User: How can a small protein grip an exposed strand edge, where backbone groups need hydrogen bonds and the side chains mix grease with charge? The target is a fluoroacetyl-CoA-specific thioesterase-like domain-containing protein from Actinomycetota.

Target: MKAEQVIGVIGMATMTIRPGDTSVAQGVNDLPVIGSNQLLSLMESACSTAIIEFLDFGETTITTSSQVDICGAAGVGIEIHATARCLGLDENILKFEVEVHQVARLIATGLLTRKFVERVSFMARVAAETMMAEKGASVSENKVASSLNF

Starting minibinder: MKEKKSELKKGKKYTFDTFAHGKGGKVVADAVAYDENGEPVGELEFETDKPFNKSLIETMLEKVREFLKH

Modelled complex:
Amino acid sequence: MKAEQVIGVIGMATMTIRPGDTSVAQGVNDLPVIGSNQLLSLMESACSTAIIEFLDFGETTITTSSQVDICGAAGVGIEIHATARCLGLDENILKFEVEVHQVARLIATGLLTRKFVERVSFMARVAAETMMAEKGASVSENKVASSLNF
Amino acid sequence: MKEKKSELKKGKKYTFDTFAHGKGGKVVADAVAYDENGEPVGELEFETDKPFNKSLIETMLEKVREFLKH
């Protein structure tokens, strides 16, 4: 990562709300308004865009923590935009403040913690941890049987 | 403005998602065009010497939408 210049960088993402982006389409409730999951996703896109020029080859960022406060709603056909600003970097951990607006109307605010990861090593760790969880369930069963046969 | 993929057709309506950031004193932006079924069908690229001028990006997309009407 090329980290020293990321503090204060800004990214923006916009979307037009589609029927599939709504809470009702996602099965969360019966309201045809932008889902909180889609608001978070738009915020994450703004964060990723803000630092895209600072990624080394094979790097990306993932969200590790988020706080999203929603104070507005918007329906199908409405355009919304997220604006993200990088507040800081500690080792490979980024902090962002984000706002989502319809024109000037505030819809949501966010505080996101994200980190740089290298794609190949990240996916290798995911595969190993998945395998260990599955193996742990098997080992627990075998360990109980093994204990009985001490 | 550069069109990276020309699957956009006249007389068809699209919606756009956009992403913008700073690069070397410029603002660079991408727009992804979605058809009426919500499928991504095209991509546009914009670049300007002006920092974070959302109205410029919206103006560029408005001109594209007008072109696609006919």
């Amino acid at each position: 990562m090329k980290a020293e210049q990321v503090i204060g960088v800004i990214g923006m993402a916009t979307m037009t709300i589609r029927p599939g982006d709504t809470s009702v389409a996602q099965g969360v409730n019966d309201l045809p308004v932008i889902g909180s999951n889609q608001l978070l996703s738009l915020m994450e896109s703004a964060c990723s865009t803000a630092i895209i020029e600072f990624l080394d080859f094979g790097e990306t960022t993932i969200t590790t923590s988020s706080q999203v406060d929603i104070c507005g709603a918007a329906g199908v056909g409405i355009e919304i935009h997220a604006t993200a600003r990088c507040l800081g970097l500690d080792e490979n951990i980024l902090k962002f403040e984000v706002e989502v607006h319809q024109v000037a109307r505030l819809i949501a605010t966010g505080l996101l913690t994200r980190k740089f990861v290298e794609r190949v090593s990240f996916m290798a760790r995911v595969a190993a941890e998945t395998m260990m969880a599955e193996k742990g369930a098997s080992v627990s069963e075998n360990k109980v049987a093994s204990s009985l046969n001490f | 403005m550069k069109e990276k993929k020309s699957e956009l057709k006249k007389g068809k309506k699209y919606t756009f998602d956009t992403f913008a950031h700073g690069k070397g004193g410029k603002v660079v932006a991408d727009a992804v065009a979605y058809d009426e079924n919500g499928e991504p069908v095209g991509e546009l690229e914009f670049e300007t010497d002006k920092p974070f001028n959302k109205s410029l990006i919206e103006t560029m997309l408005e001109k594209v939408r007008e072109f696609l009407k006919h």

Reply: Every structure and binding outcome here is computed, not measured. The binder lays its second strand along that edge, pairing T18 and A20 with target T14 and M12. Each step edits the parent sequence, the best binder so far.

User: Would H21Y make a stronger or weaker binding candidate?

Reply: Weaker, the prediction suggests. Binder H21 rests against target helix residues T49, I52 and E53, hydrogen bonding to E53. Tyrosine leaves no reliable placement, perhaps because this parent sequence needs that bond.

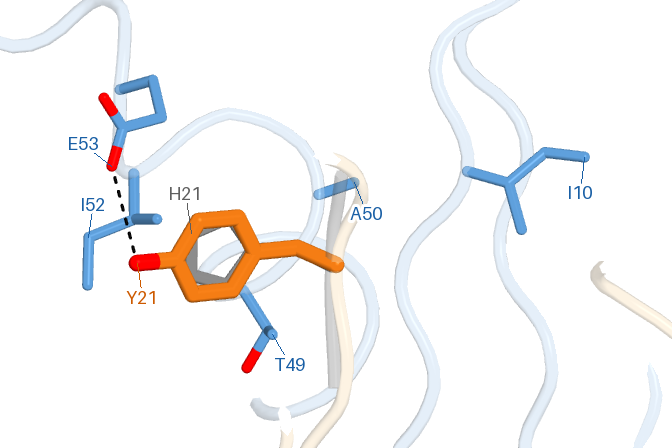
H21Y near target T49, I52 and E53, with the old side chain gray, the new orange and target residues blue. Throughout, dashed lines are the polar contacts of just the one model drawn; the text goes by what most predictions agree on, which may be fewer bonds.

User: Would F19S outcompete the parent sequence?

Reply: No, it is predicted to lose badly. Binder F19 covers target A13 and S45 from the pairing strand. Small, polar serine probably leaves that patch bare, and the docking becomes uncertain.

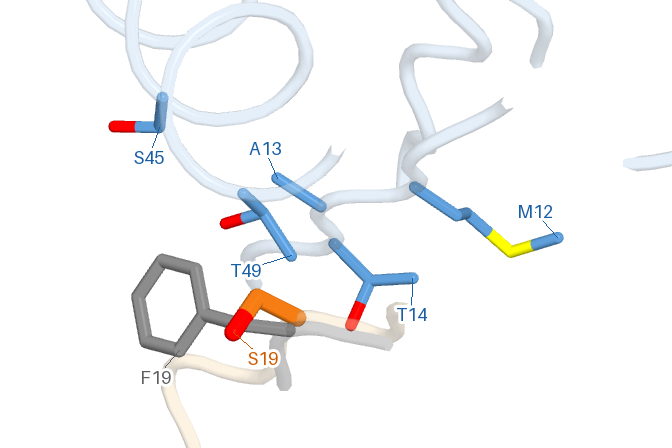
F19S overlaid on the earlier pose, near target A13 and S45.

User: Tell me if D17N+T18N+A20M compromises binding.

Reply: Yes, predicted binding suffers severely. The edits remove the charge that pairs with target R18 and alter both residues bonded to target T14 and M12. No dependable complex remains to separate their effects.

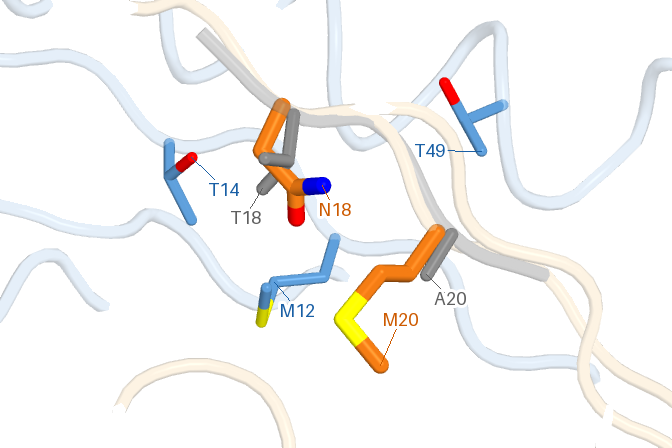
T18N+A20M near target M12, T14 and T49.

User: Does F16I+A20L+K54R improve complementarity?

Reply: No, modelled binding is far worse, with no settled placement. Binder F16 only grazes the target and helix residue K54 makes no lasting contact, so crowding by leucine opposite target M12 is a plausible suspect.

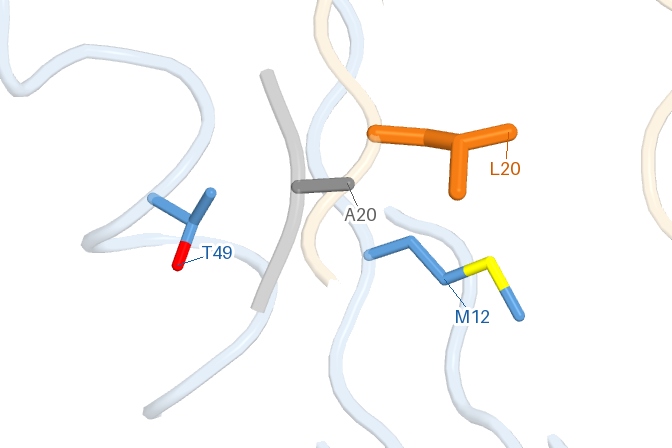
A20L near target M12 and T49.

User: Is F19L+G22Q+E58W a stronger or weaker candidate?

Reply: Much stronger, by prediction, and it becomes the parent sequence. Binder L19 keeps the contacts with target A13 and S45, while Q22, like glycine, only brushes the target. On the binder helix, W58 reaches target V103, which glutamate does not, and binder F52 gains target G11. The added nonpolar contact may help, though no edit is isolated.

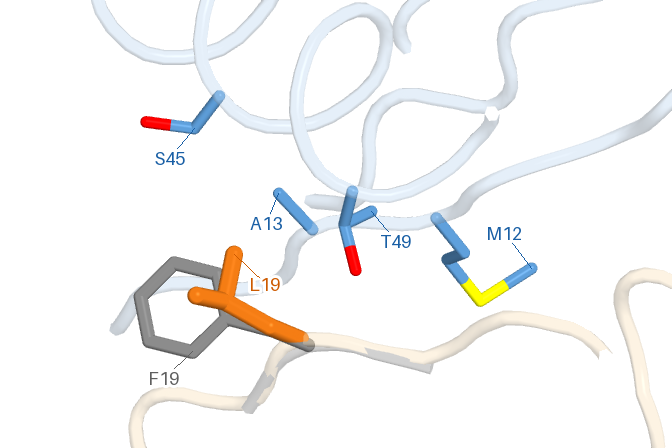
F19L near target A13 and S45.

User: Would F16A+H21Y+M60I outcompete the parent sequence?

Reply: Yes, it is predicted to, and all three edits carry forward. Binder A16 stays peripheral, while Y21 lies against target T49 and I52 without histidine's bond to E53. Binder I60 and A20 gain packing against target M12, and binder L61 against target H81, although binder F52 loses target G11 and M12, and T18 loses a hydrogen bond. Since H21Y alone hurts the starting design, its effect may depend on the surrounding sequence, or its companions may outweigh it.

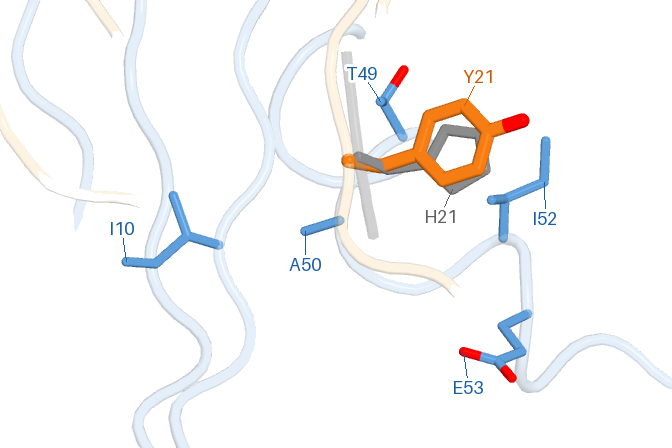
H21Y near target T49, I52 and E53.

User: Tell me whether L61K compromises binding.

Reply: Yes, predicted binding weakens. This binder helix position trades packing against target M12 and H81 for a salt bridge to target E79. An exposed charge pair probably cannot repay the lost nonpolar contact.

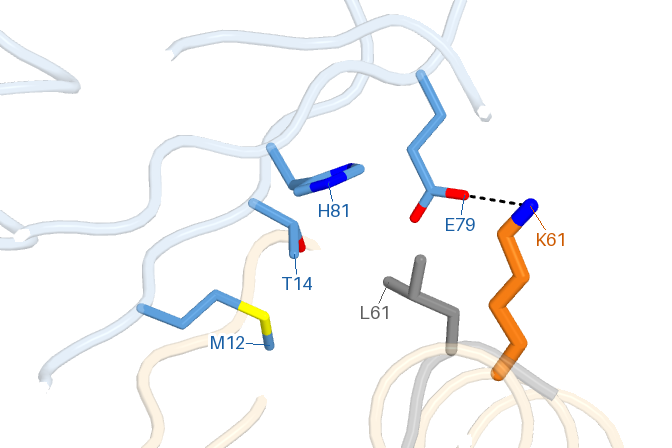
L61K near target M12, E79 and H81.

User: Does D17V+Y21V+Q22L improve the fit?

Reply: No, computed binding worsens sharply. Binder V17 loses the salt bridge to target R18, and the shorter V21 touches target T49 and A50 but misses I52. These losses apparently outweigh a backbone pairing between binder L22 and target I10.

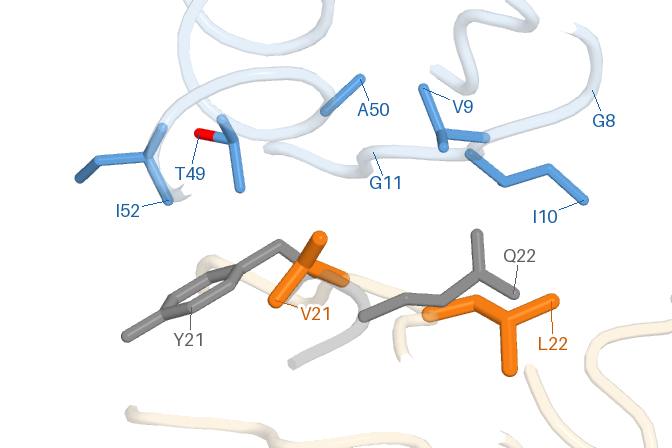
Y21V+Q22L near target I10, T49 and A50.

User: Would D17S+T18V+A20L be a stronger or weaker candidate?

Reply: Weaker, as modelled, and the binder shifts along the edge. Its residue 18 pairs with target I10 instead of T14, residue 20 with target I7 and G8 instead of M12, and residue 17 leaves target R18 for T49. Backbone bonds can form in several alignments, so side chains probably select among them.

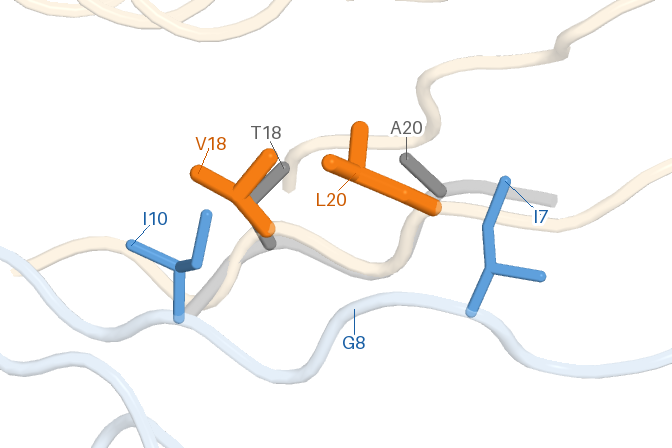
T18V+A20L near target I7, G8 and I10, with the old binder overlaid on the new pose.

User: Would D17E+T18K+Q22V beat the parent sequence to the target?

Reply: No, it is expected to lose heavily, and its placement is unresolved. Binder T18 nestles against target T14, and binder Q22 bonds to the backbone of target I10. Lysine favors strands less than threonine, and valine's side chain cannot hydrogen bond; either could matter.

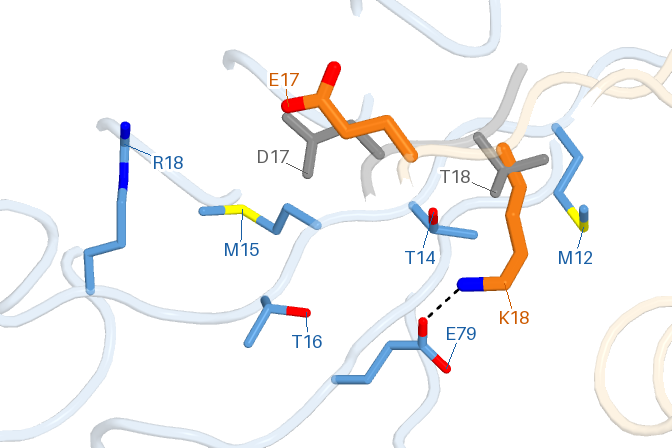
D17E+T18K near target T14, T16 and R18.

User: Tell me if T15Y+Y21S+Q22T compromises binding.

Reply: It does, in the prediction. Binder Y15 adds packing and a hydrogen bond to target R18, and binder T22 pairs with target I10. But binder S21 keeps only target T49, suggesting that these additions cannot replace a ring reaching target I52.

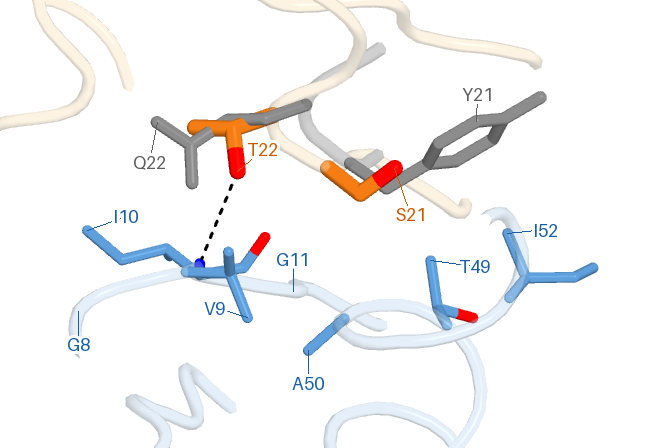
Y21S+Q22T near target I10, T49 and I52.

User: Does L19F improve complementarity?

Reply: Yes, predicted binding improves, and F19 returns to the parent sequence. Both side chains touch target A13, so the contacts don't explain the gain, though a broad ring may fill the space better. This hints that the earlier gain with F19L comes from its companion edits.

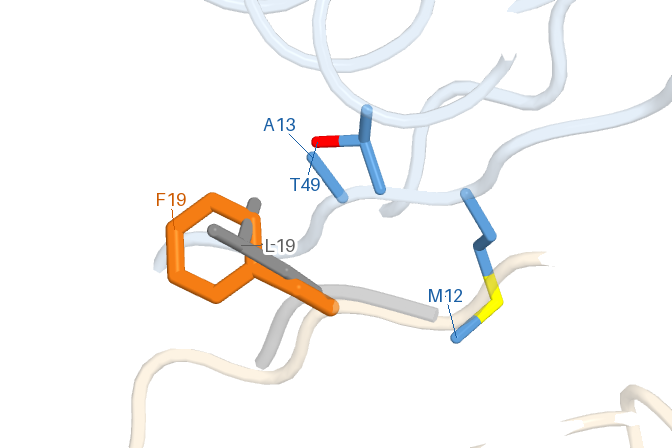
L19F near target M12, A13 and T49.

User: Is A16K+Y21M+L61H a stronger or weaker candidate?

Reply: Far weaker, by prediction, with no trustworthy docking. The binder loses its ring against target T49, I52 and E53, puts a more polar residue beside target M12 and H81, and adds a peripheral charge. The blame cannot be divided.

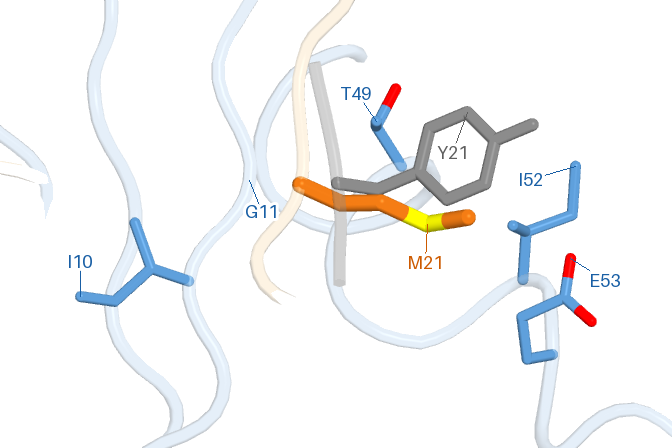
Y21M near target T49, I52 and E53.

User: Would Y21V+F52L+I57Y outcompete the parent sequence?

Reply: No, it is predicted to fall far behind. Binder V21 reaches only target A50, and loop residue L52 loses phenylalanine's contact with target I10. Binder Y57 keeps target M12 and swaps T83 for H81 and V103, apparently too little to offset two lost rings.

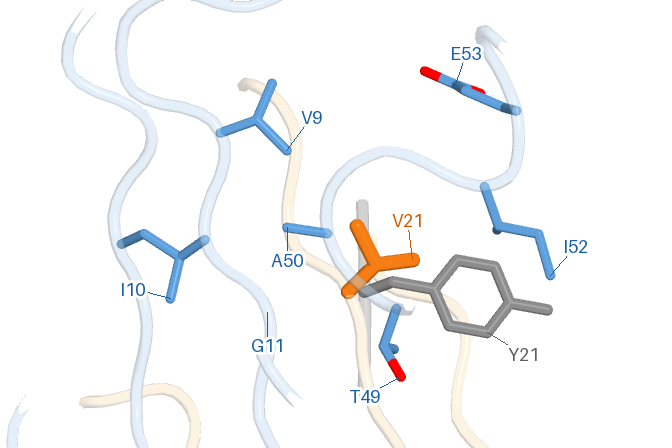
Y21V near target T49, A50 and I52.

User: Tell me whether F19P+Y21R+Q22L compromises binding.

Reply: Yes, modelled binding drops steeply, and no clear arrangement emerges. Proline lacks a backbone NH and may distort the strand beside target A13. The other edits remove the ring against the target helix and the side-chain bond to target I10.

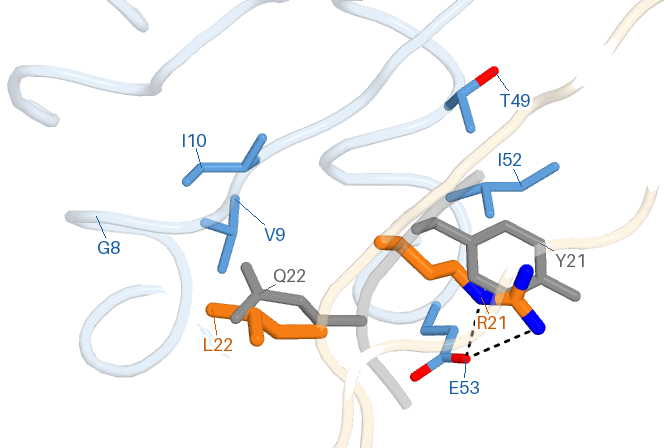
Y21R+Q22L near target I10, I52 and E53.

User: Does A20L+F52S+L61M improve the fit?

Reply: No, predicted binding is much worse, and the binder's position is uncertain. Leucine may crowd target M12, serine probably uncovers target I10, and flexible methionine may sit less snugly against target H81.

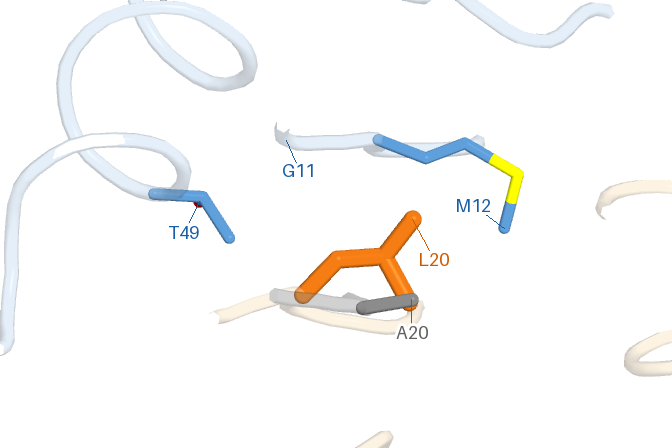
A20L overlaid on the earlier pose, near target G11, M12 and T49.

User: Would D17N+F52G+L61F be a stronger or weaker candidate?

Reply: Much weaker, as computed. Binder N17 gains packing against target M15, but binder G52 loses target I10, and binder F61 leaves target M12 to lie against T14, E79 and H81. Binder Q22 also loses its hydrogen bond. Uncovering the two nonpolar target residues is a likely cost.

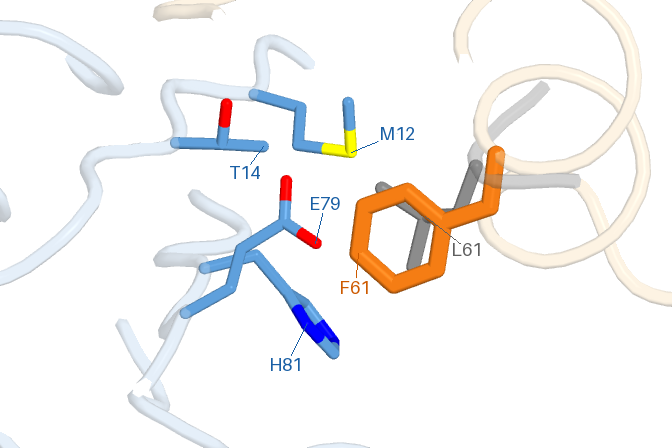
L61F near target M12, T14, E79 and H81.

User: Would A16L+Y21L+W58Y outcompete the parent sequence?

Reply: No, it is expected to lose by a wide margin, without a convincing complex. Smaller side chains may cover the target helix and target V103 less well, though added bulk at binder position 16 could contribute.

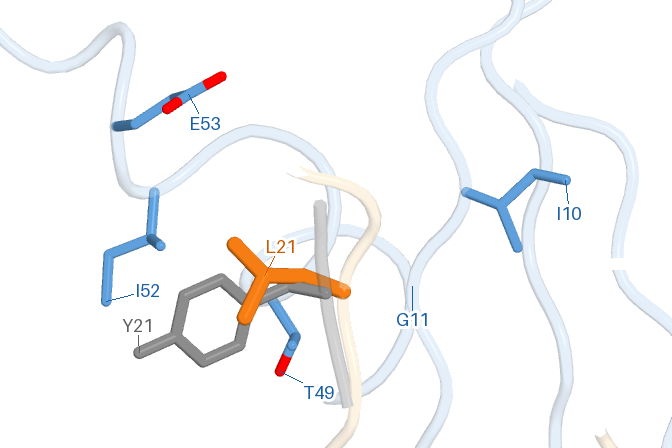
Y21L near target T49, I52 and E53.

User: Which design is best overall?

Reply: The one carrying F16A+H21Y+G22Q+E58W+M60I, predicted to bind far better than the start.

Final sequence: MKEKKSELKKGKKYTADTFAYQKGGKVVADAVAYDENGEPVGELEFETDKPFNKSLIWTILEKVREFLKH

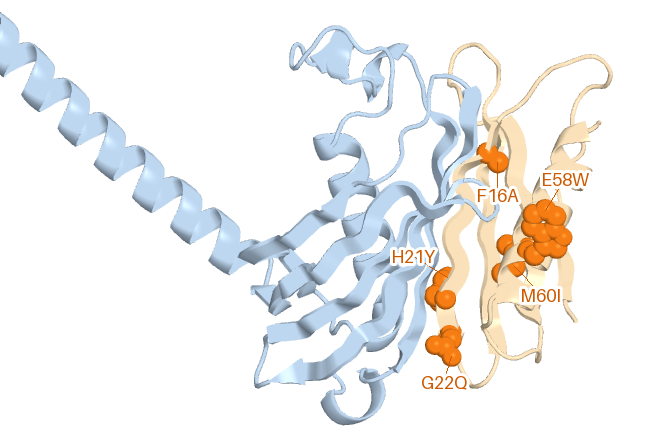
The final complex, target pale blue and binder pale orange, with side chains that differ from the start as orange spheres.

User: What does this target want from a binder?

Reply: The predictions favor a paired strand with nonpolar cover around it. Binder T18 and a small A20 pair with target T14 and M12, while polar Q22 bonds to the backbone of target I10. Aromatic rings suit binder position 19, over target A13, and position 21, against the target helix, although tyrosine there succeeds only alongside other edits. Binder F52 covers target I10, aliphatic I57 and L61 on the binder helix cover target M12, and binder W58 reaches target V103.

The predictions disfavor serine at binder position 19 and lysine at 61. With less certainty, because the edits come in groups, they also argue against bulk at 20, proline in the strand, and losing the rings at 21 and 52.